# Minibinder edits against an MBL fold metallo-hydrolase

The target is an MBL fold metallo-hydrolase from a Nitrososphaeria archaeon.

Target sequence: MPYVYQGIEISWLGHASFYLKYSDMRIYFDPYKIKPKDKATHVFISHEHFDHLSIDDLKKIVKTDTNIIAPEPCRRQLSTLAMGVVKYVKAGEEYDLAGLRFKVVPAYNINKFREPGIVYHPKEARGVGYVVEVGGVKFYHTGDTDHIPEMKNLLVDVMFTPVSGTFVMTPEEAAEAVNEINPKIAIPMHYGAIVGSIKEVEEFKKKVKTQVVVLEKE

Starting binder: QLSPEELAEKLEKAAARLERAIQRMEQEGASHSEQQQLQDAAVEGAQLLDKKIREKYIGDLADAQDAEELLRAAKRFLKQLRKELRRQRHHQ

The predicted pose of the binder on its target:
């Protein structure tokens, strides 16, 4: 059974993949190795890494008129997709697309180094997160990020936050970001598939002042 | 929890799976499905390695900008899996 928040069905499809169902809206975030739900009205893609952008998974859910929202680096892969209408976005933009309002937030690392001086997600790579309004509820999917200054003053009801460390915020950093943003609930993500485990989730819960909802993968 | 023998068996299977995925991409082309199969094989094999090594090679795969880069990253990772297999066999 899906988790329901204020009449909105929220499904964790694993890793950074989520599905929201409300009224006629069928919204996916970062579909990767998913068991598909309904065909999508909207798909949000945070960046072009294979654990967030998967053409094979998009084919499971995209129809001719599905709106796909993604940053420019996703163009090479998305241009090969036979269906869907792609809107390329960048941090700082706001849109109302087919009745769905959303803001685009940057997503980048400050201290997750691949090599000295080189992070896994540099700001210049143009990765993003999204604040999406569904049924009056603001959902923040961070993408792959550290606790960045642009998170300050976001208005968020439900936050999907990475917790695994290495490429993304550690449990402690994620808790600091959640406590700063002060959403109604926080839902940990980005664990259990490639990196991270329930252990990081338990550490996250210890430090968060907000209600934490740990979803089971569907 | 895995004995050296059990880990060696799993490493051998993971290396073979990754090698087959590499060969398929080289022979049949680099469709998105074939790239995903290669990525899946690599991620599965990475779970058998120490955290630091796992994270390095997963990062390399994620940063690949095209099929050619992905293939090179996968080949480097295959070499690492075989290296670890040899280490486990020395403990036997």
């Amino acid at each position: 059974m899906p988790y329901v928040y204020q009449g909105i069905e929220i499904s964790w499809l694993g890793h950074a993949s989520f599905y929201l169902k409300y009224s006629d809206m069928r919204i996916y975030f970062d579909p990767y190795k998913i068991k598909p739900k309904d065909k999508a009205t909207h798909v949000f893609i945070s960046h072009e890494h294979f654990d967030h952008l998967s053409i094979d998974d998009l084919k499971k859910i995209v129809k001719t008129d599905t709106n796909i929202i993604a940053p420019e680096p996703c163009r090479r892969q998305l241009s090969t997709l036979a269906m869907g209408v792609v809107k390329y976005v960048k941090a700082g933009e706001e849109y109302d697309l087919a009745g769905l309002r959303f803001k685009v937030v940057p997503a980048y690392n400050i201290n997750k180094f691949r090599e000295p001086g080189i992070v896994y997600h540099p700001k210049e790579a143009r990765g993003v997160g999204y604040v999406v309004e569904v049924g009056g509820v603001k959902f923040y999917h961070t993408g792959d990020t550290d606790h960045i200054p642009e998170m300050k003053n976001l208005l968020v009801d439900v936050m999907f936050t990475p917790v695994s460390g290495t490429f993304v915020m550690t449990p402690e950093e994620a808790a600091e970001a959640v406590n700063e943003i002060n959403p109604k609930i926080a839902i940990p993500m980005h664990y259990g598939a490639i990196v991270g485990s329930i252990k990081e989730v338990e550490e996250f819960k210890k430090k968060v002042k907000t209600q934490v909802v740990v979803l089971e993968k569907e | 929890q895995l004995s050296p023998e059990e880990l060696a068996e799993k490493l051998e299977k993971a290396a073979a799976r990754l090698e087959r995925a590499i060969q398929r991409m080289e022979q049949e082309g680099a469709s998105h499905s074939e790239q995903q199969q290669l990525q899946d094989a690599a991620v599965e094999g990475a779970q058998l390695l120490d955290k630091k090594i796992r994270e390095k090679y997963i990062g390399d795969l994620a940063d690949a900008q095209d099929a050619e880069e992905l293939l090179r990253a996968a080949k480097r990772f295959l070499k690492q899996l075989r290296k670890e297999l040899r280490r486990q066999r020395h403990h036997q």

All structures and binding changes here are computed predictions, not measurements.

## Step 1: Q36L + D40N

On binder helix 2, Gln36 hydrogen-bonds to target Asp57 and Asp40 forms a salt bridge with target Lys33. With Q36L + D40N, predicted binding gets far worse. The variant has no reliable pose, plausibly because leucine cannot hydrogen-bond through its side chain and asparagine lacks the charge.

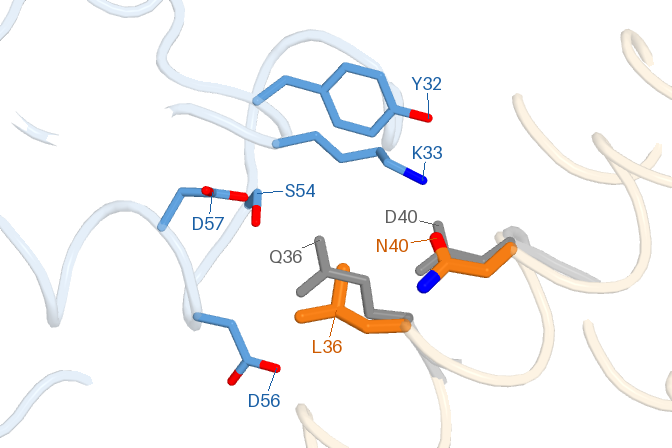
Q36L + D40N laid onto the earlier pose near target Lys33 and Asp57, with old side chains gray, new ones orange and target residues blue. In every panel, a dashed line is a polar contact in that particular model; the text goes by what most predictions agree on, which may be fewer bonds.

## Step 2: A62D + D63S

On binder helix 3, Ala62 packs against target His49 and Phe50, while Asp63 hydrogen-bonds to His49 and pairs with target Arg114. The variant is predicted to perform far worse than the running best. Asp62 gains a hydrogen bond to His49 but sits near target Asp51, a like charge, and Ser63 merely rests against Arg114. Repulsion and the lost salt bridge probably outweigh the gain.

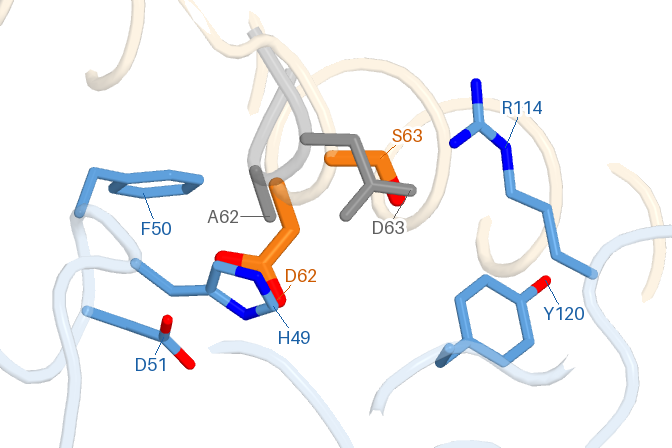
A62D + D63S beside target His49, Phe50, Asp51 and Arg114.

## Step 3: I58W + D60Q

Binder Ile58 lies against target Phe167 and Ile194, and binder Asp60 makes a salt bridge to target Arg114. Under this variant, interaction is expected to be strongly disfavoured. Its placement is uncertain, but tryptophan may be too bulky here, and glutamine offers the arginine no countercharge.

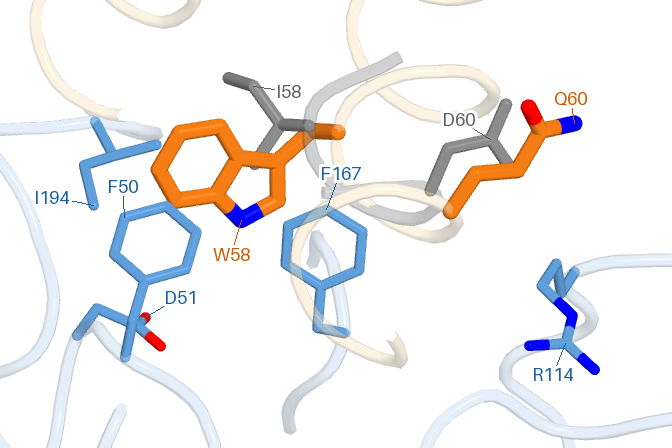
I58W + D60Q with target Arg114, Phe167 and Ile194.

## Step 4: L61T + Q65N

Binder Leu61 grazes target Phe50, and Gln65, in a binder loop, has a backbone hydrogen bond with target Arg76. Following these edits, the modelled complex is much less stable. No dependable pose emerges, and such modest contacts do not explain the drop.

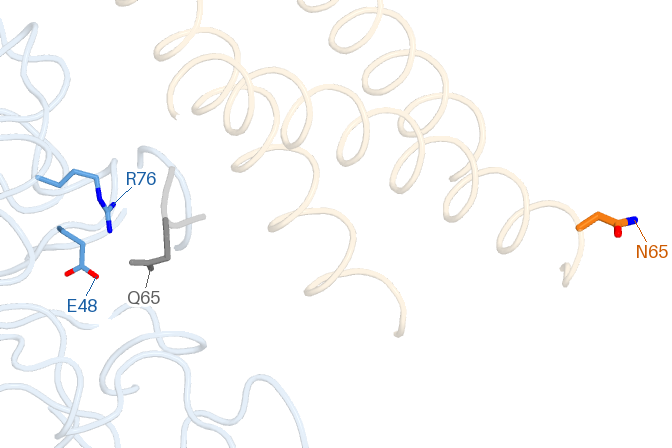
Q65N laid onto the earlier pose near target Glu48 and Arg76.

## Step 5: Q39M + K51H

Binder Gln39 packs against target Phe50, while binder Lys51 only brushes target Thr166. The edits loosen the predicted grip sharply. With no clear docking position to inspect, the cause stays open.

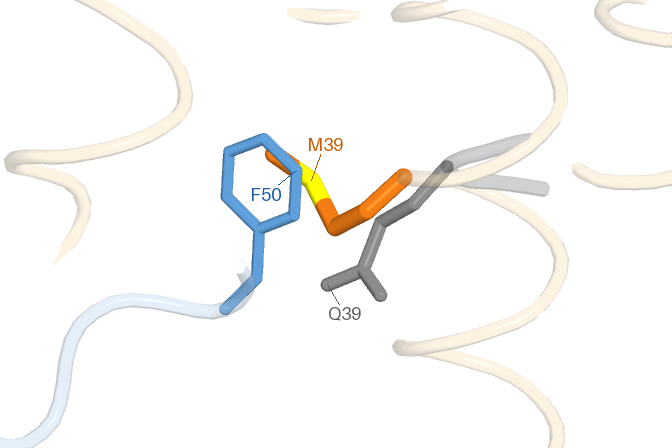
Q39M next to target Phe50.

## Step 6: E55K + A62Y

Binder Glu55 hydrogen-bonds to target Thr166 and packs against it and Phe167. Binder Ala62 rests on target His49 and Phe50. When it comes to this pair, predicted binding gets better, and the variant becomes the running best.

Lys55 keeps the packing, reaches target Tyr120 and makes a backbone hydrogen bond with it. Tyr62 extends its packing to target Asp51 and Phe167 and hydrogen-bonds to Asp51. Binder Gly59 gains a backbone hydrogen bond with target Arg114 and Leu61 settles onto Phe50, although Asp63 loses its bond to His49. Tyrosine likely suits this mixed surface, with a ring for the aromatics and a hydroxyl for the acid, but either edit could be responsible.

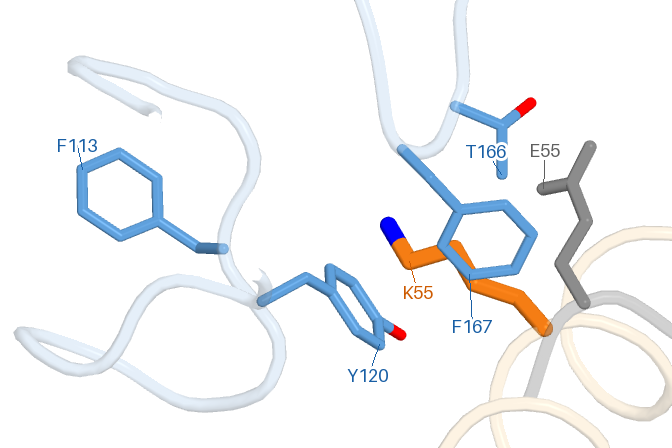
E55K among target Tyr120, Thr166 and Phe167.

## Step 7: S33A + D40H

Binder Ser33 lightly touches target Asp56, and binder Asp40 packs and pairs with target Lys33. Against the target, the variant is computed to perform far worse than the running best. Ala33 still skims Asp56, while His40 trades the salt bridge for a hydrogen bond. As in step 1, the lysine may need an acidic partner.

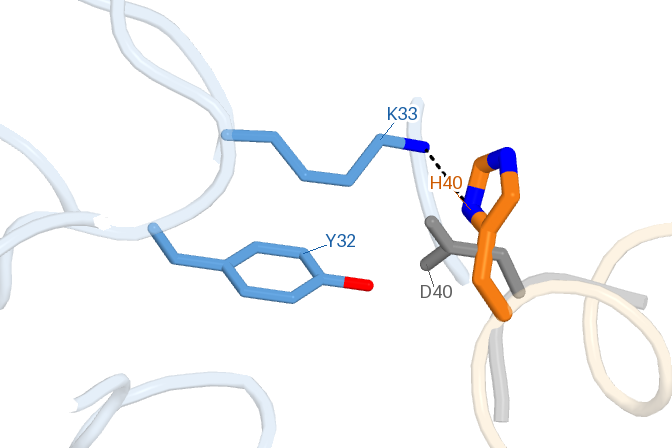
D40H beside target Tyr32 and Lys33.

## Step 8: Q36L + Q65F

Binder Gln36 now hydrogen-bonds to target Ser54, and binder Gln65 has its backbone bond with target Arg76. Under these edits, the predicted interaction is heavily disfavoured. Both bonds give way to packing, Leu36 against target Asp56 and Phe65 against Arg76. Leucine probably fits this acidic patch poorly, though it is never tested alone.

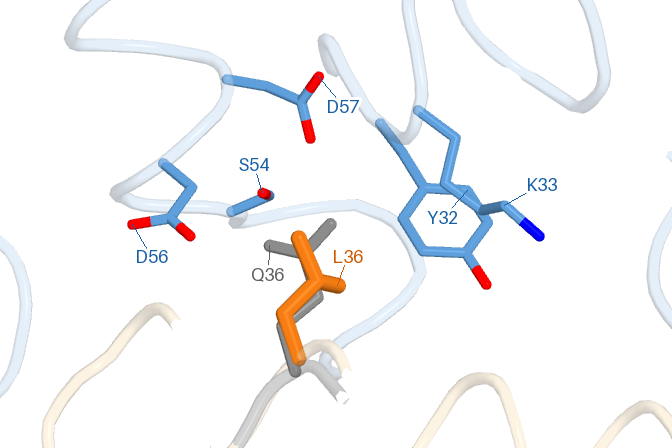
Q36L near target Ser54, Asp56 and Asp57.

## Step 9: Q39G + K56R

Binder Gln39 leans on target Phe50, and binder Lys56 hardly reaches target Arg114. Following the edits, the complex is predicted to be far less stable, with no trustworthy pose. Glycine removes the packing side chain and may weaken helix 2. Methionine also fares badly in step 5, so size alone seems an incomplete explanation.

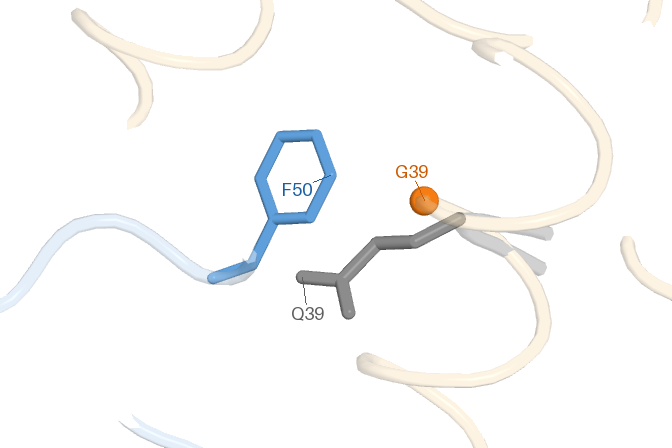
Q39G next to target Phe50.

## Step 10: L61M + Y62A

Binder Leu61 packs on target Phe50, while Tyr62 spans target His49, Phe50, Asp51 and Phe167. These edits loosen the modelled grip. Met61 only grazes Phe50, and Ala62 loses Asp51 and Phe167. Binder Asp63 regains its bond to His49, but Gly59 loses its bond with target Arg114. Reduced coverage of the aromatic patch is the likely cost.

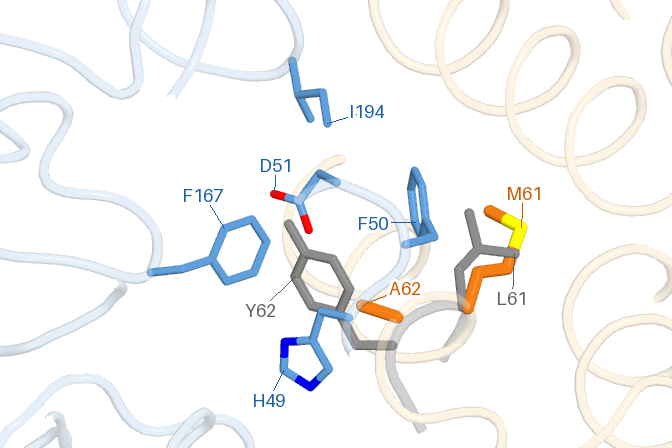
L61M + Y62A with target His49, Phe50, Asp51 and Phe167.

## Step 11: R54L + Q65K

Arg54, on binder helix 3, has no lasting target contact, and binder Gln65 makes a backbone bond with target Arg76. With R54L + Q65K, predicted binding gets better, so both edits join E55K + A62Y in the running best.

Leu54 packs against target Phe167 and Val195, and binder Gln47 gains a hydrogen bond to the backbone of target Ala193. Lys65 scarcely touches Arg76. The gain plausibly comes from covering nonpolar surface with leucine, although the edits are not separated.

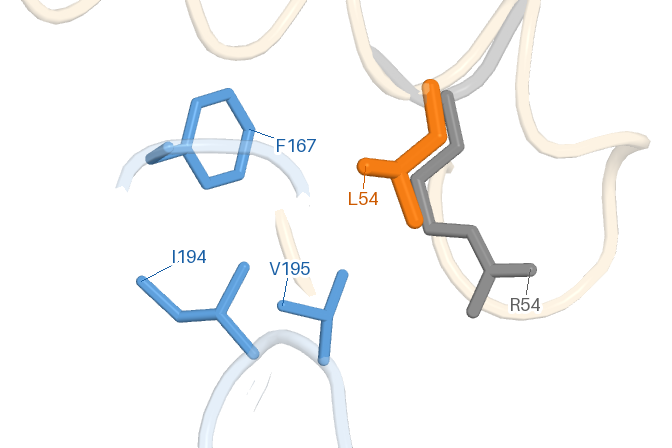
R54L against target Phe167, Ile194 and Val195.

## Step 12: L54H + I58R

Binder Leu54 and Ile58 together cover target Phe167, Ile194 and Val195. The variant is predicted to perform much worse than the running best. It finds no convincing pose, perhaps because polar and charged groups are costly to bury on this hydrophobic patch.

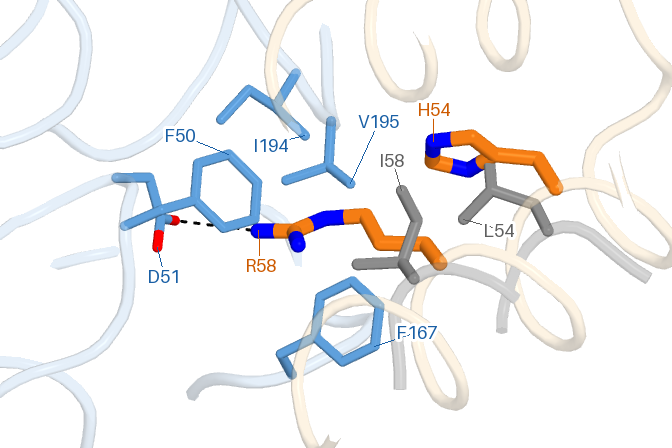
L54H + I58R near target Phe167, Ile194 and Val195.

## Step 13: L61Q + K65Q

Binder Leu61 sits against target Phe50, and binder Lys65 is at the edge of target Arg76. Under this variant, interaction is expected to be disfavoured. Gln61 still packs on Phe50 and Gln65 restores the backbone bond, so the contacts do not explain the loss. Phe50 may prefer leucine, or Lys65 may help indirectly.

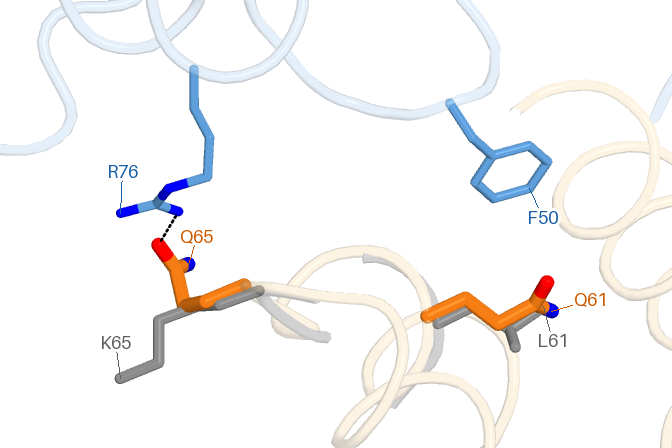
L61Q + K65Q with target Phe50 and Arg76.

## Step 14: L54R + Y62Q

Binder Leu54 covers target Phe167 and Val195, and Tyr62 reaches across target His49, Phe50, Asp51 and Phe167. Following the edits, the computed complex is less stable. Arg54 only brushes target Ile194. Gln62 keeps His49, Phe50 and the hydrogen bond to Asp51, but misses Phe167.

Binder Lys55 picks up Phe167 but loses its bond with target Tyr120, Gln47 loses its bond to target Ala193, and Leu61 leaves Phe50. Bonding to Asp51 apparently cannot make up for these losses.

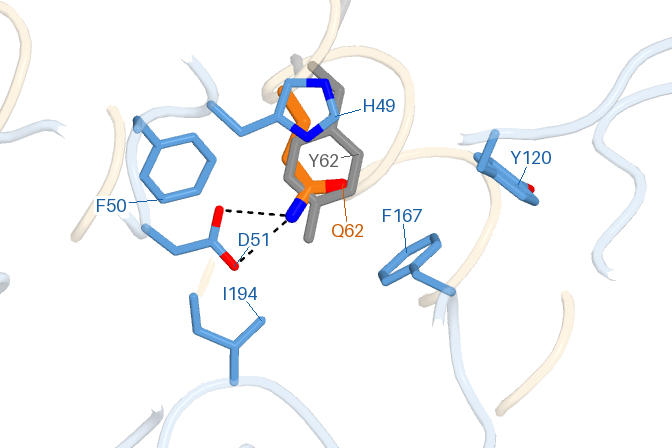
Y62Q among target His49, Phe50, Asp51 and Phe167.

## Step 15: K55E + G59A

Binder Lys55 packs against target Tyr120 and Thr166, with a backbone bond to Tyr120, and binder Gly59 has a backbone bond with target Arg114. The edits loosen the predicted grip. Glu55 hydrogen-bonds to Thr166 and packs on target Phe167, while Ala59 keeps its bond and meets Tyr120. Binder Leu54 comes off target Phe167 and Val195, suggesting that a small shift of helix 3 costs hydrophobic contact.

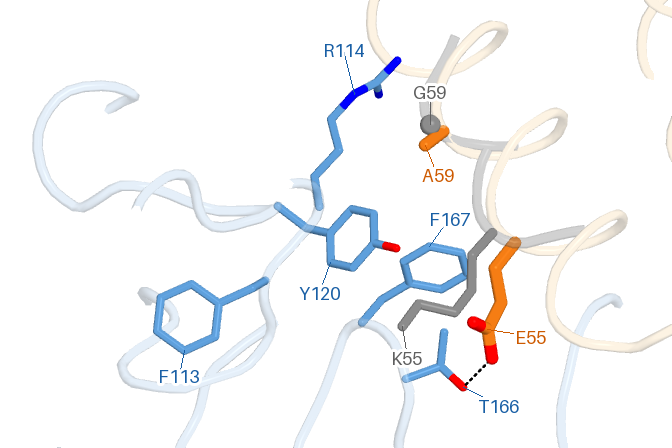
K55E + G59A near target Arg114, Tyr120, Thr166 and Phe167.

## What this target wants

The best design comes from step 11 and carries R54L + E55K + A62Y + Q65K. It has a confidently modelled interface and is predicted to bind far better than the start.

Final binder: QLSPEELAEKLEKAAARLERAIQRMEQEGASHSEQQQLQDAAVEGAQLLDKKILKKYIGDLYDAKDAEELLRAAKRFLKQLRKELRRQRHHQ

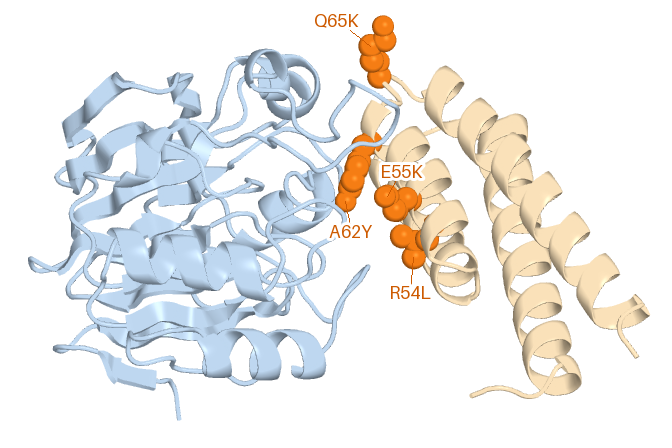
The final complex, with the target pale blue, the binder pale orange and side chains that differ from the start as orange spheres.

Because every edit comes in a pair, single-position preferences are inferences. The predictions favour a hydrophobic centre, with binder Leu54 and Ile58 on target Phe167, Ile194 and Val195, and binder Val43 and Leu61 on target Phe50. Binder position 62 does best with tyrosine, which links the aromatics to target Asp51, and 55 with lysine reaching target Tyr120.

Around that centre, they favour acids at binder 40, facing target Lys33, and at 60 and 63, facing target Arg114. They also support keeping binder Gln36 for hydrogen bonding and Gln39 against Phe50. Binder Gln47 bonds to the target backbone, but is untested.

The predictions argue against polar side chains at binder 54, bulk or charge at 58, an acid at 62, leucine at 36 and neutralising the salt bridges.